Engineer: Let's start with the surface the binder covers. The target is a zinc finger CGNR domain-containing protein from Nesterenkonia, perhaps only one domain of it, and the binder is a nanobody.
Target sequence: MENWLFIGGFASLDLVNTKRDRWSATPRETLTTPASITRWADAQGFGPHAFCAGDRELEEVRQFREALYALVMSPKGPARSVDIDLINQHACSLPGALLQKAPREQGGVVTRPAVGSVSNLLTVLAHEFIWMVGEYGTGKVKECEHERCGLVFVDASRGMKRRWCSMRRCGNRAKVQRHAQKGQPAQIQE
Starting binder sequence: QVQLVESGGGLVQPGGSLRLSCAASGFTFSNYLMNWYRQVPGQGLEWVTSIGSRGYIRYADSVKGRFTVSRDNPKSTVSLQMNSLKPEDTGVYYCMAWELHPSFPIHWGQGTQVTVSS

Predicted complex (target, then binder):
């Protein structure tokens, strides 16, 4: 199990956090195979095994992830046009992913988008990211203050006071608990 | 039970105005991106406008300057003021609610007919 943490406040930031230990000289890639993409999407809540991915899609997802990271964590100078263009390219396909055969033709309730490909996944994430930036600005995106963490999240708290990816995870690490960083994603929603 | 109920459609002459309303229930309205889509005769479903939970707004180029979207979170409603209506605005208008995090649920209303005809 890749032990992904879903603490970013948005799925696009949770994707950014699939590259772990960004603070170190040897960051850890958790999207190691094409199947990792499908498992991550399932764990995020897009439904069980909605699609298959190949090596090209794996590289595409990694490139998209790093474009998101650069856009939220690059505080100096203008954002790179290549990163902006990549995000906008995926967002131009919406609402195609949202307009797939929803039960609406029968008057029923639609509960989740039908994410049937890596392309659909990236479209949903690009739109979420654009709306997150429009609603919060990139200035509300922070990196966890624990020196050995590197996870990013939206700080929606009053006064921008949130310091940690979660109090339960990195607040507790101040108590010299060196290996207890995995296995508790539900506690992050505090 | 989740419900989205559109109202305010009708027949109007070109250049006229209509105000659509969408009443929502059964979910935490303030967490949702609210959207208007339309089904234009002979075409697929077309995005019209979206309004975020904190008030960020986008419009399709075809309606920019003529349509105004707004929301009232305490009343769980979203509205679409449509001015300077054209025959090409004819269609069934759907309210759609999309929670962007964590699970991305989507809910559609049943639609309200707008007909712009001379």
């Amino acid at each position: 199990m890749e032990n992904w943490l879903f603490i970013g406040g948005f799925a696009s930031l949770d994707l950014v956090n699939t590259k772990r230990d960004r603070w170190s000289a040897t960051p850890r890639e958790t999207l190691t195979t094409p199947a990792s993409i499908t498992r991550w999407a399932d764990a995020q809540g897009f439904g069980p095994h909605a699609f298959c991915a190949g090596d090209r899609e794996l590289e595409e997802v990694r490139q998209f992830r790093e474009a998101l990271y650069a856009l939220v964590m690059s505080p100096k100078g203008p954002a790179r046009s290549v990163d902006i263009d990549l995000i906008n390219q995926h967002a131009c396909s919406l609402p195609g992913a949202l307009l797939q055969k929803a039960p609406r033709e029968q008057g029923g309730v639609v509960t989740r988008p039908a994410v049937g490909s890596v392309s659909n996944l990236l479209t949903v994430l690009a739109h979420e990211f654009i709306w997150m930036v429009g609603e919060y600005g990139t200035g509300k995106v922070k990196e966890c203050e624990h020196e050995r963490c590197g996870l990013v999240f939206v700080d929606a708290s009053r006064g921008m006071k949130r310091r940690w990816c979660s109090m339960r995870r990195c607040g507790n690490r101040a108590k010299v608990q060196r290996h207890a960083q995995k296995g508790q994603p539900a506690q992050i929603q505090e | 039970q989740v419900q989205l109920v559109e109202s305010g459609g009708g027949l109007v002459q070109p250049g006229g105005s209509l105000r659509l309303s969408c009443a929502a229930s059964g979910f935490t309205f303030s967490n949702y991106l609210m959207n208007w889509y339309r089904q234009v005769p002979g075409q697929g479903l077309e995005w019209v406008t979206s309004i975020g939970s904190r008030g960020y707004i986008r419009y399709a180029d075809s309606v920019k300057g003529r349509f105004t979207v707004s929301r009232d979170n305490p009343k769980s409603t979203v509205s679409l003021q449509m001015n300077s209506l054209k025959p090409e605005d004819t269609g069934v208008y759907y309210c759609m609610a999309w929670e962007l995090h964590p699970s991305f649920p989507i809910h559609w209303g049943q639609g309200t007919q707008v007909t712009v005809s001379s």

Analyst: Numbering is sequential along each chain. The covered surface joins helices to loops. On the helices, the target offers greasy Leu99 and Val124, aromatic Trp131, and acidic Glu128 and Glu135, with basic Lys140 nearby. Its loops add Phe10, Phe46 and the stretch from Gly107 to Pro113. In the starting design, CDR2 sits over Trp131 and Glu135, while CDR3 reaches Phe46, Val124 and the loops. The structures and the binding outcomes are all computed, so read each effect as a prediction, not a measurement.

Engineer: The first round changes three neighbours in CDR3: Pro102→Ala, Ser103→Thr and Phe104→Ala. Would this variant be a stronger or a weaker candidate for binding the target?

Analyst: Much stronger, by prediction, so all three substitutions are carried forward. Pro102 has no lasting contact with the target; Ala102 rests against the target's Phe46 and Glu128, and its backbone hydrogen-bonds to Glu128. Ser103 has a backbone hydrogen bond to Arg112, while Thr103 instead touches Gln44, Gly45 and Phe46. Phe104 gives up broad contact, including Phe46 and Val124, and Ala104 only grazes Pro113. The binder also shifts, so perhaps less bulk lets the loop settle closer. The three effects can't be separated.

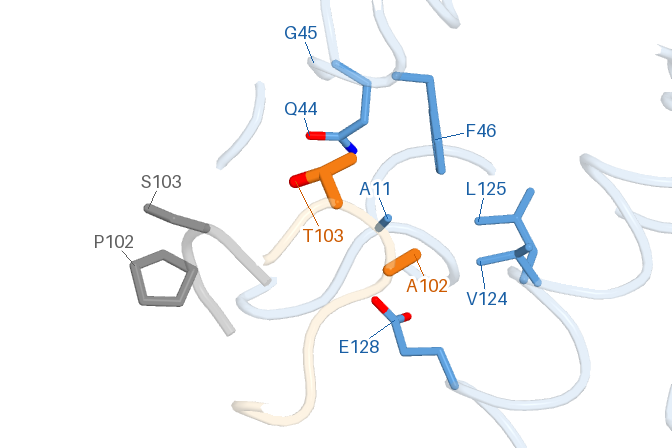
Pro102→Ala and Ser103→Thr, old side chains gray and new ones orange, near the target's Phe46, Val124 and Glu128 in blue. Dashes in these pictures mark polar contacts in a single prediction; some don't hold up in repeat predictions, and the text doesn't count them.

Engineer: I'm worried Arg54→Tyr in CDR2 with Ile106→Thr in CDR3 might wreck binding. Should I be?

Analyst: Yes, binding is predicted to worsen greatly, and the best design so far stands. Arg54 hydrogen-bonds to the target's Glu135 through both backbone and side chain, and lies near Lys140, a like charge. Ile106 pairs backbone to backbone with Thr111 and covers Arg112 and Pro113. The variant has no reliable placement, so its own contacts can't be read. Tyrosine does remove a positive charge beside acidic Glu135, which may contribute.

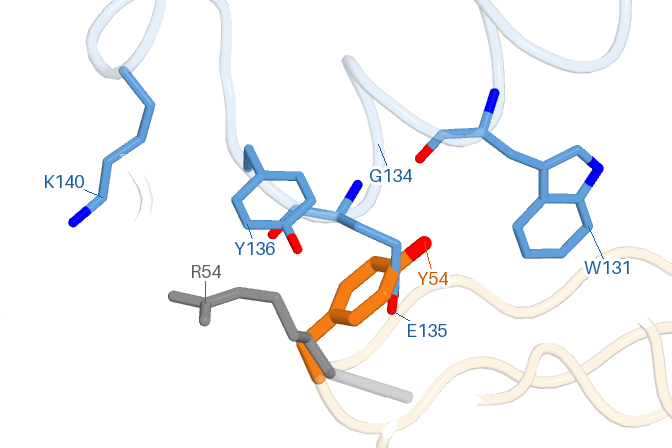
Arg54→Tyr near the target's Trp131, Glu135 and Lys140.

Engineer: Does pairing Leu33→Val in CDR1 with Ala104→Gly in CDR3 confer improved recognition of the target?

Analyst: Yes, predicted recognition improves, plainly but less dramatically than in the first round. Both substitutions are kept. Val33 still lies against the target's Trp131, as Leu33 does, and Gly104 makes only marginal contact with Arg112 and Pro113. Around them, Trp98 gains Trp131 and Leu100 gains Glu135, though Leu100 loses Glu128 and Trp108 loses a backbone pairing with Val109. Trimming bulk may let the neighbours fit better, but the pair shares the credit.

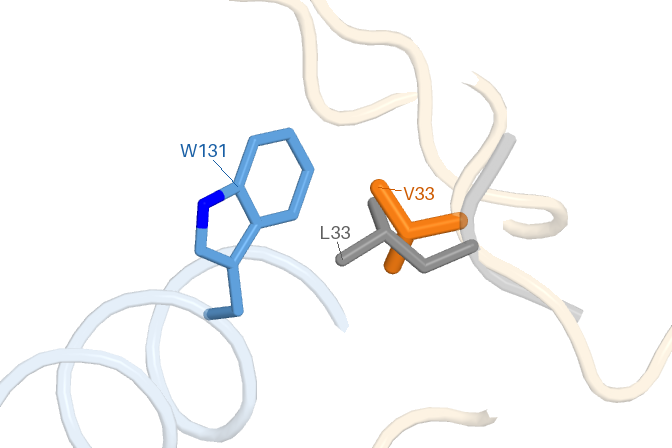
Leu33→Val beside the target's Trp131.

Engineer: If you have time, could you check whether Gly52→Lys in CDR2, with His101→Asn and Pro105→His in CDR3, gives the target a stronger partner than the best design so far?

Analyst: No, a much weaker one is expected, and none of the three is kept. Gly52 and Pro105 make only light contacts, while His101 touches the target's Phe10 and Ala11 and hydrogen-bonds to the backbone of Ala11. In the variant the binder sits elsewhere: Lys52 forms a salt bridge with Glu143, Asn101 moves to Lys142 and Glu143, and His105 finds nothing stable. The new charge pairing apparently doesn't repay the lost interface.

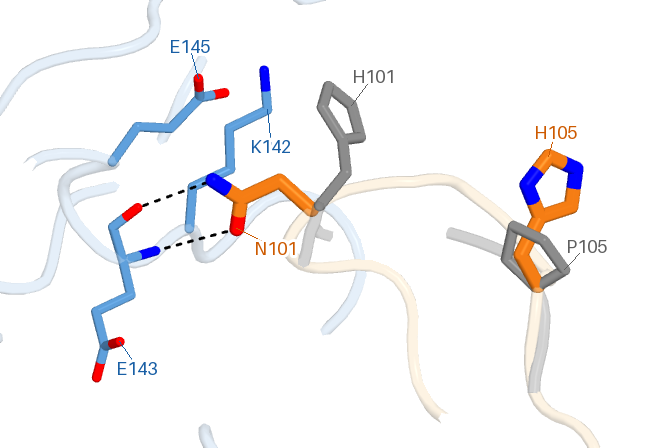
His101→Asn and Pro105→His near the target's Lys142, Glu143 and Glu145.

Engineer: Will the target be bound less tightly after Ser50→Ala and Tyr56→Lys, both in CDR2?

Analyst: Yes, far less tightly, according to the prediction, so both are dropped. Ala50 still touches the target's Trp131, as Ser50 does. Tyr56 covers Trp131, Gly134 and Glu135 and has a backbone hydrogen bond to Glu135; Lys56 keeps only Gly134. Losing the cover over Trp131 is a plausible cause, though Ser50→Ala can't be cleared.

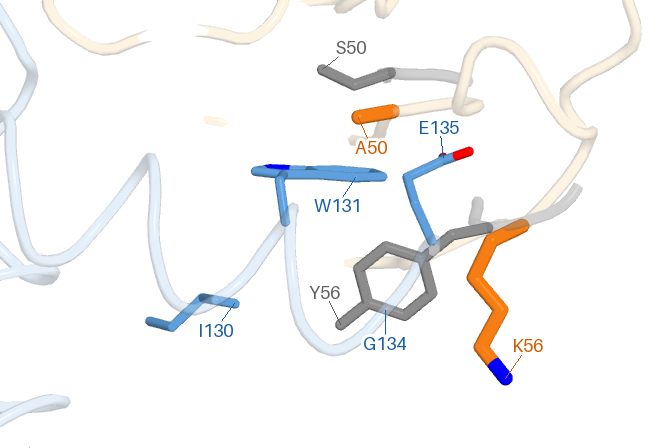
Ser50→Ala and Tyr56→Lys near the target's Ile130, Trp131, Gly134 and Glu135.

Engineer: Would a variant with Leu100→Phe and Gly104→Trp, both in CDR3, be a stronger or a weaker candidate?

Analyst: Much weaker, on the modelled evidence; the best design so far is unchanged. Leu100 lies against the target's Phe10, Trp131 and Glu135, and Gly104 lightly meets Arg112 and Pro113. With no dependable model of the variant, its contacts stay unknown. Both substitutions add large aromatic rings, and the loop may lack room for them.

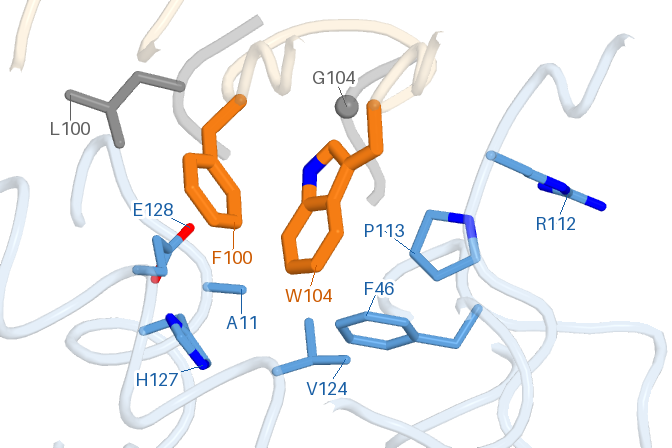
Leu100→Phe and Gly104→Trp near the target's Phe46, Arg112, Pro113 and Glu128.

Engineer: I'm worried about Gly55→Asp and Tyr56→Ile in CDR2 together with Ile106→Asn in CDR3. Might they wreck binding?

Analyst: Yes, a large loss is predicted, and all three are discarded. Gly55 has a backbone hydrogen bond to the target's Glu135, Tyr56 covers Trp131, and Ile106 sits on Thr111 and Pro113. The variant's pose is too uncertain to show what replaces these. One likely problem is Asp55, which brings a negative charge towards acidic Glu135.

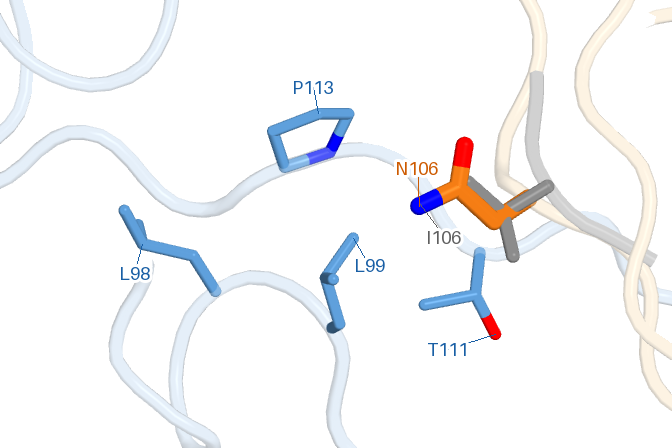
Ile106→Asn near the target's Leu98, Leu99, Thr111 and Pro113.

Engineer: Does combining Gly52→His and Gly55→Asn in CDR2 with Ala102→Ile in CDR3 confer improved recognition?

Analyst: No, predicted recognition worsens sharply, so nothing changes in the best design so far. Gly52 skims the target's Trp131 and Glu135, Gly55 has its backbone hydrogen bond to Glu135, and Ala102 touches Phe46 and Glu128. All three substitutions add size where the existing residues are small, which may cause crowding. No trustworthy pose exists to confirm that.

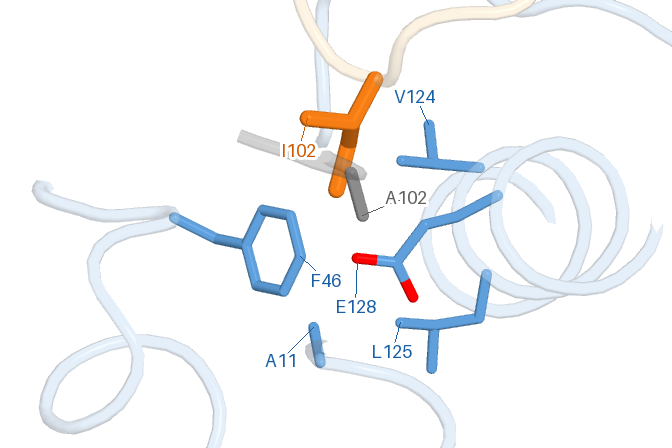
Ala102→Ile near the target's Ala11, Phe46, Val124, Leu125 and Glu128.

Engineer: Could you check whether Ser50→Tyr, Ser53→Tyr and Gly55→Asp, all in CDR2, give the target a stronger partner?

Analyst: No, a far weaker partner is predicted, and the three are rejected. Ser50 rests against the target's Trp131, while Ser53 and Gly55 each have a backbone hydrogen bond to Glu135. The variant can't be placed with confidence. Asp55 again puts like charge near Glu135, a probable handicap, but the two added tyrosines may matter as well.

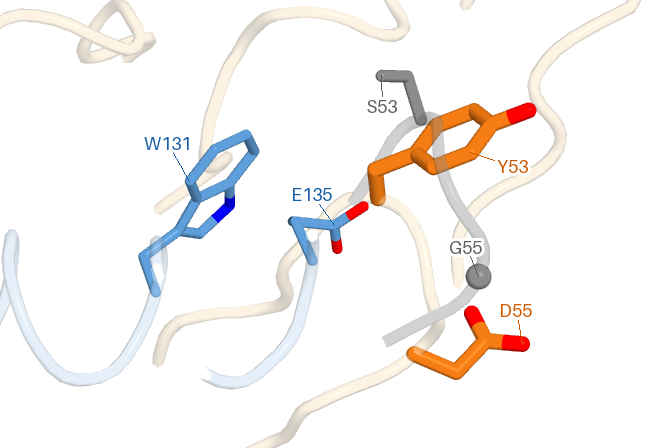
Ser53→Tyr and Gly55→Asp near the target's Trp131 and Glu135.

Engineer: Will the target be bound less tightly after Val33→Asp in CDR1 and Ile106→His in CDR3?

Analyst: Yes, much less tightly, the prediction says, and neither is kept. Val33 lies on the target's Trp131; Ile106 covers Thr111 and Pro113 and pairs with Thr111 through its backbone. Asp33 would set a charge against a largely greasy ring, a likely mismatch. The model is too unsure to show where either new side chain goes.

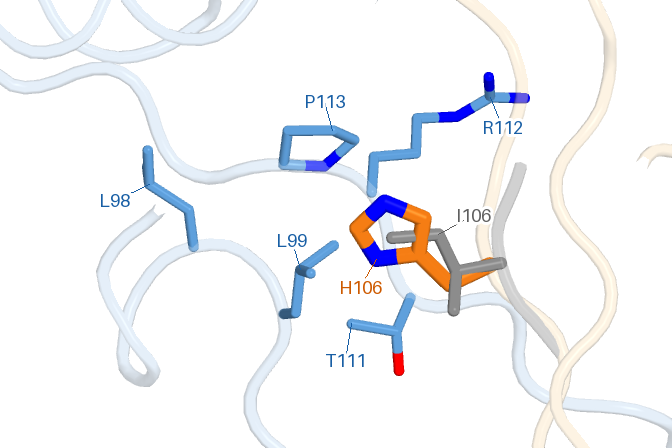
Ile106→His near the target's Leu98, Leu99, Thr111, Arg112 and Pro113.

Engineer: Would Val33→Ile in CDR1 with Gly104→Tyr in CDR3 make a stronger or a weaker candidate?

Analyst: Much weaker, it is predicted, so valine and glycine stay. Ile33 keeps the contact with the target's Trp131. Tyr104 merely brushes Thr111, where Gly104 brushes Arg112 and Pro113. Leu100 gains Glu128 and Ile106 gains Leu98, but Thr103 loses its backbone hydrogen bond to Arg112. Tyrosine's bulk may disturb the loop, though these modest changes don't fully explain so large a drop.

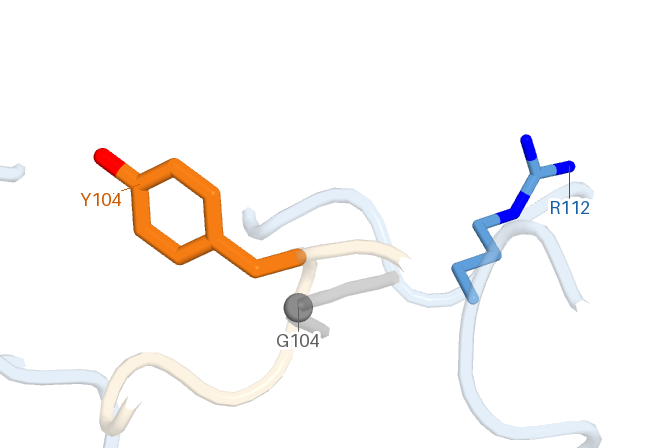
Gly104→Tyr near the target's Arg112.

Engineer: I'm worried that Tyr56→Arg in CDR2, with His101→Arg and Ile106→Tyr in CDR3, might wreck binding. Should I be?

Analyst: No, the prediction is a plain improvement, and all three substitutions join the best design so far. Arg56 keeps the target's Trp131 and Gly134 but gives up Glu135. Arg101 still touches Phe10, and its side chain now hydrogen-bonds to the backbone of Gly9 rather than Ala11. Tyr106 keeps the backbone pairing with Thr111 and covers Leu94, Arg112 and Pro113. Trp108 regains its backbone pairing with Val109, while Arg54 loses some contact with Glu135. Tyrosine's larger surface may help, but no substitution is isolated.

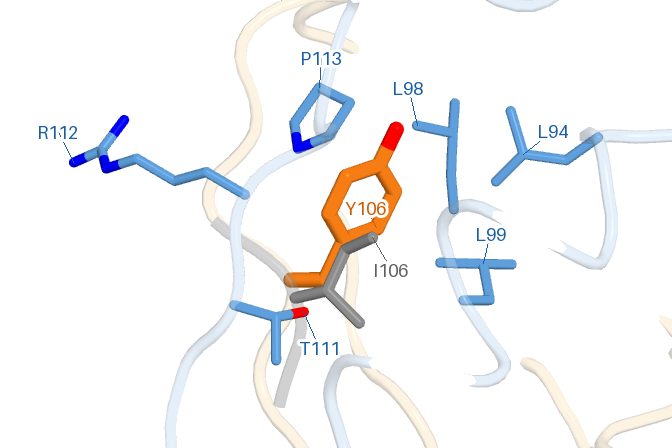
Ile106→Tyr near the target's Leu94, Thr111, Arg112 and Pro113.

Engineer: Does Gly52→Thr in CDR2 with Leu100→Phe in CDR3 confer improved recognition?

Analyst: No, recognition is predicted to be far worse, and both are dropped. Gly52 only skims the target's Trp131 and Glu135, whereas Leu100 sits firmly against both. Phenylalanine at 100 may be too bulky here, but it has never been tried without a partner, and the variant's pose is unreliable.

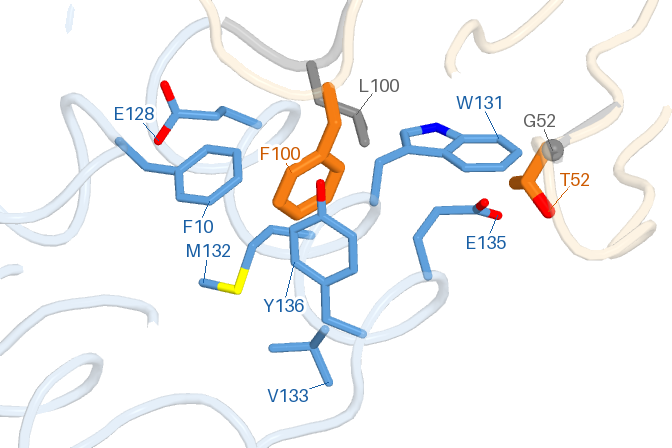
Gly52→Thr and Leu100→Phe near the target's Phe10, Glu128, Trp131 and Glu135.

Engineer: Could you check whether Arg56→Glu in CDR2 and Ala102→Leu in CDR3 give the target a stronger partner than the best design so far?

Analyst: No, a much weaker one, as predicted; Arg56 and Ala102 remain. Arg56 covers the target's Trp131 and Gly134. Ala102 touches Phe46, Val124, Leu125 and Glu128, with a backbone hydrogen bond to Glu128. Glu56 would swap a positive charge for a negative one close to Glu135, a likely penalty. The variant's contacts can't be resolved, so leucine's share is unclear.

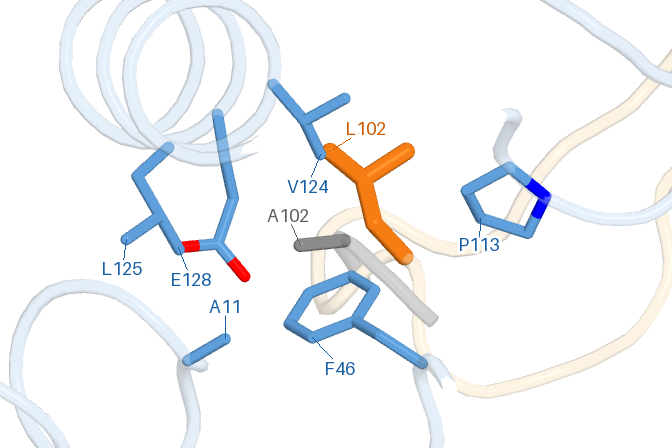
Ala102→Leu near the target's Phe46, Val124, Leu125 and Glu128.

Engineer: Will the target be bound less tightly after Gly52→Trp and Arg54→Pro in CDR2, plus Tyr106→Ile in CDR3?

Analyst: Yes, far less tightly in the prediction, and none is carried forward. Arg54's side chain hydrogen-bonds to the backbone of the target's Glu135, something proline's side chain can't do. Tyr106 covers Leu94, Arg112 and Pro113, and isoleucine restores the earlier residue there. Gly52 makes little contact. That lost hydrogen bond may count, but the uncertain pose leaves the three effects tangled.

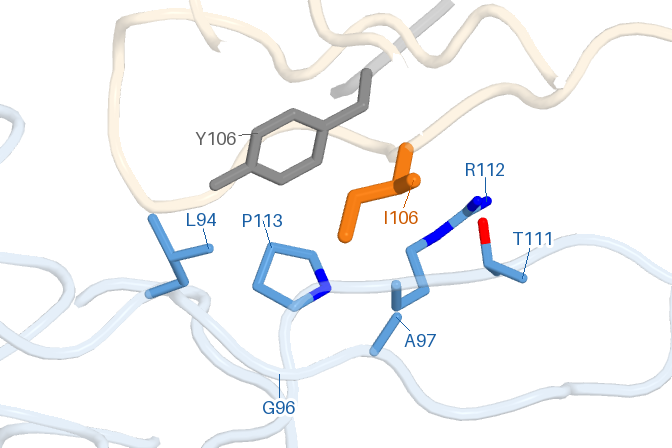
Tyr106→Ile near the target's Leu94, Thr111, Arg112 and Pro113.

Engineer: Would Ser50→Asn with Ser53→Ala, both in CDR2, be a stronger or a weaker candidate?

Analyst: Much weaker, by prediction, so both serines stay. Ser50 lies against the target's Trp131. Ser53 hydrogen-bonds to Glu135 through its backbone and its side chain; alanine has no hydroxyl, so it can't make the side-chain bond. That is a reasonable partial cause, but no reliable pose shows what Asn50 does.

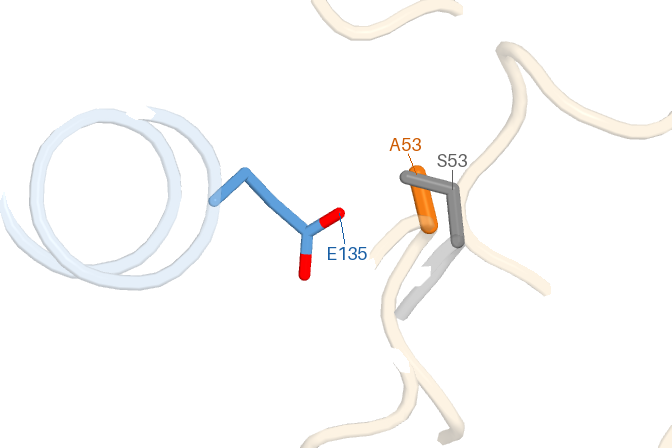
Ser53→Ala near the target's Glu135.

Engineer: I'm worried Leu100→Val and Tyr106→Phe, both in CDR3, might wreck binding. Should I be?

Analyst: Yes, a large loss is predicted, and the best design so far keeps Leu100 and Tyr106. Leu100 touches the target's Trp131 and Glu135; Tyr106 covers Leu94, Arg112 and Pro113 and pairs with Thr111 through its backbone. Valine is shorter and may reach less well. Phenylalanine removes only a hydroxyl, which has no listed hydrogen bond to the target, so the contacts don't explain the size of the drop.

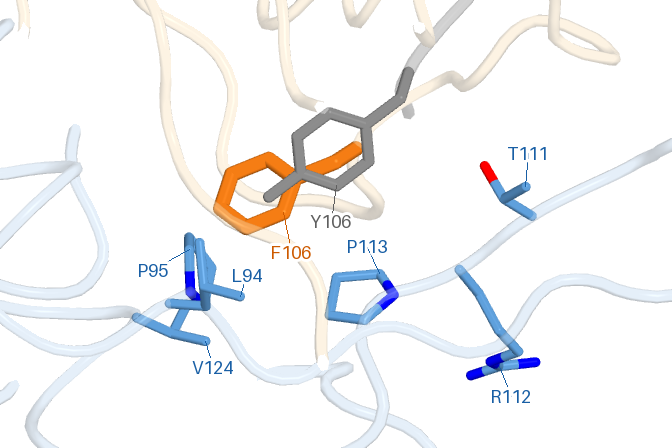
Tyr106→Phe near the target's Leu94, Thr111, Arg112 and Pro113.

Engineer: Which design comes out on top overall?

Analyst: The one with Tyr56→Arg, His101→Arg and Ile106→Tyr added to the earlier gains. It is predicted to be a far better binder than the starting design.
Final binder sequence: QVQLVESGGGLVQPGGSLRLSCAASGFTFSNYVMNWYRQVPGQGLEWVTSIGSRGRIRYADSVKGRFTVSRDNPKSTVSLQMNSLKPEDTGVYYCMAWELRATGPYHWGQGTQVTVSS

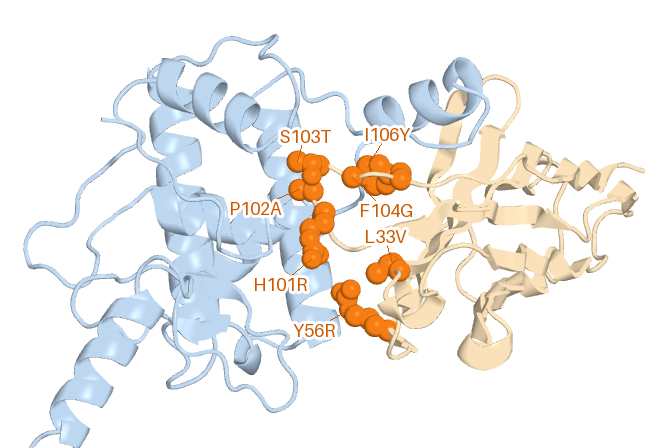
The whole final complex, target pale blue and binder pale orange, with side chains that differ from the start as orange spheres.

Engineer: So what does this target want from a binder?

Analyst: Every round mixes substitutions, so these are leanings in the predictions, not proven rules. Over the target's Trp131, they favor a small aliphatic residue at 33, with valine the best seen, serine at 50, and tyrosine or, in the best design, arginine at 56. Lysine, isoleucine and glutamate at 56 all appear in losing variants. Around Glu135, they favor Ser53 and Arg54 for hydrogen bonding, and glycine at 52 and 55. Avoid adding negative charge there.

In CDR3, leucine suits 100, between Trp131 and Glu135, while phenylalanine and valine appear only in losing variants. Arginine at 101 reaches Gly9 and Phe10. Small alanine at 102 fits by Phe46 and Glu128, where isoleucine and leucine fare badly in company. Threonine at 103 goes with the gains, and 104 is best kept tiny: glycine there, not a large aromatic. Position 106 needs broad cover over Leu94, Arg112 and Pro113 alongside its backbone pairing with Thr111. Tyrosine is the best seen; threonine, asparagine and histidine all sit in losing variants.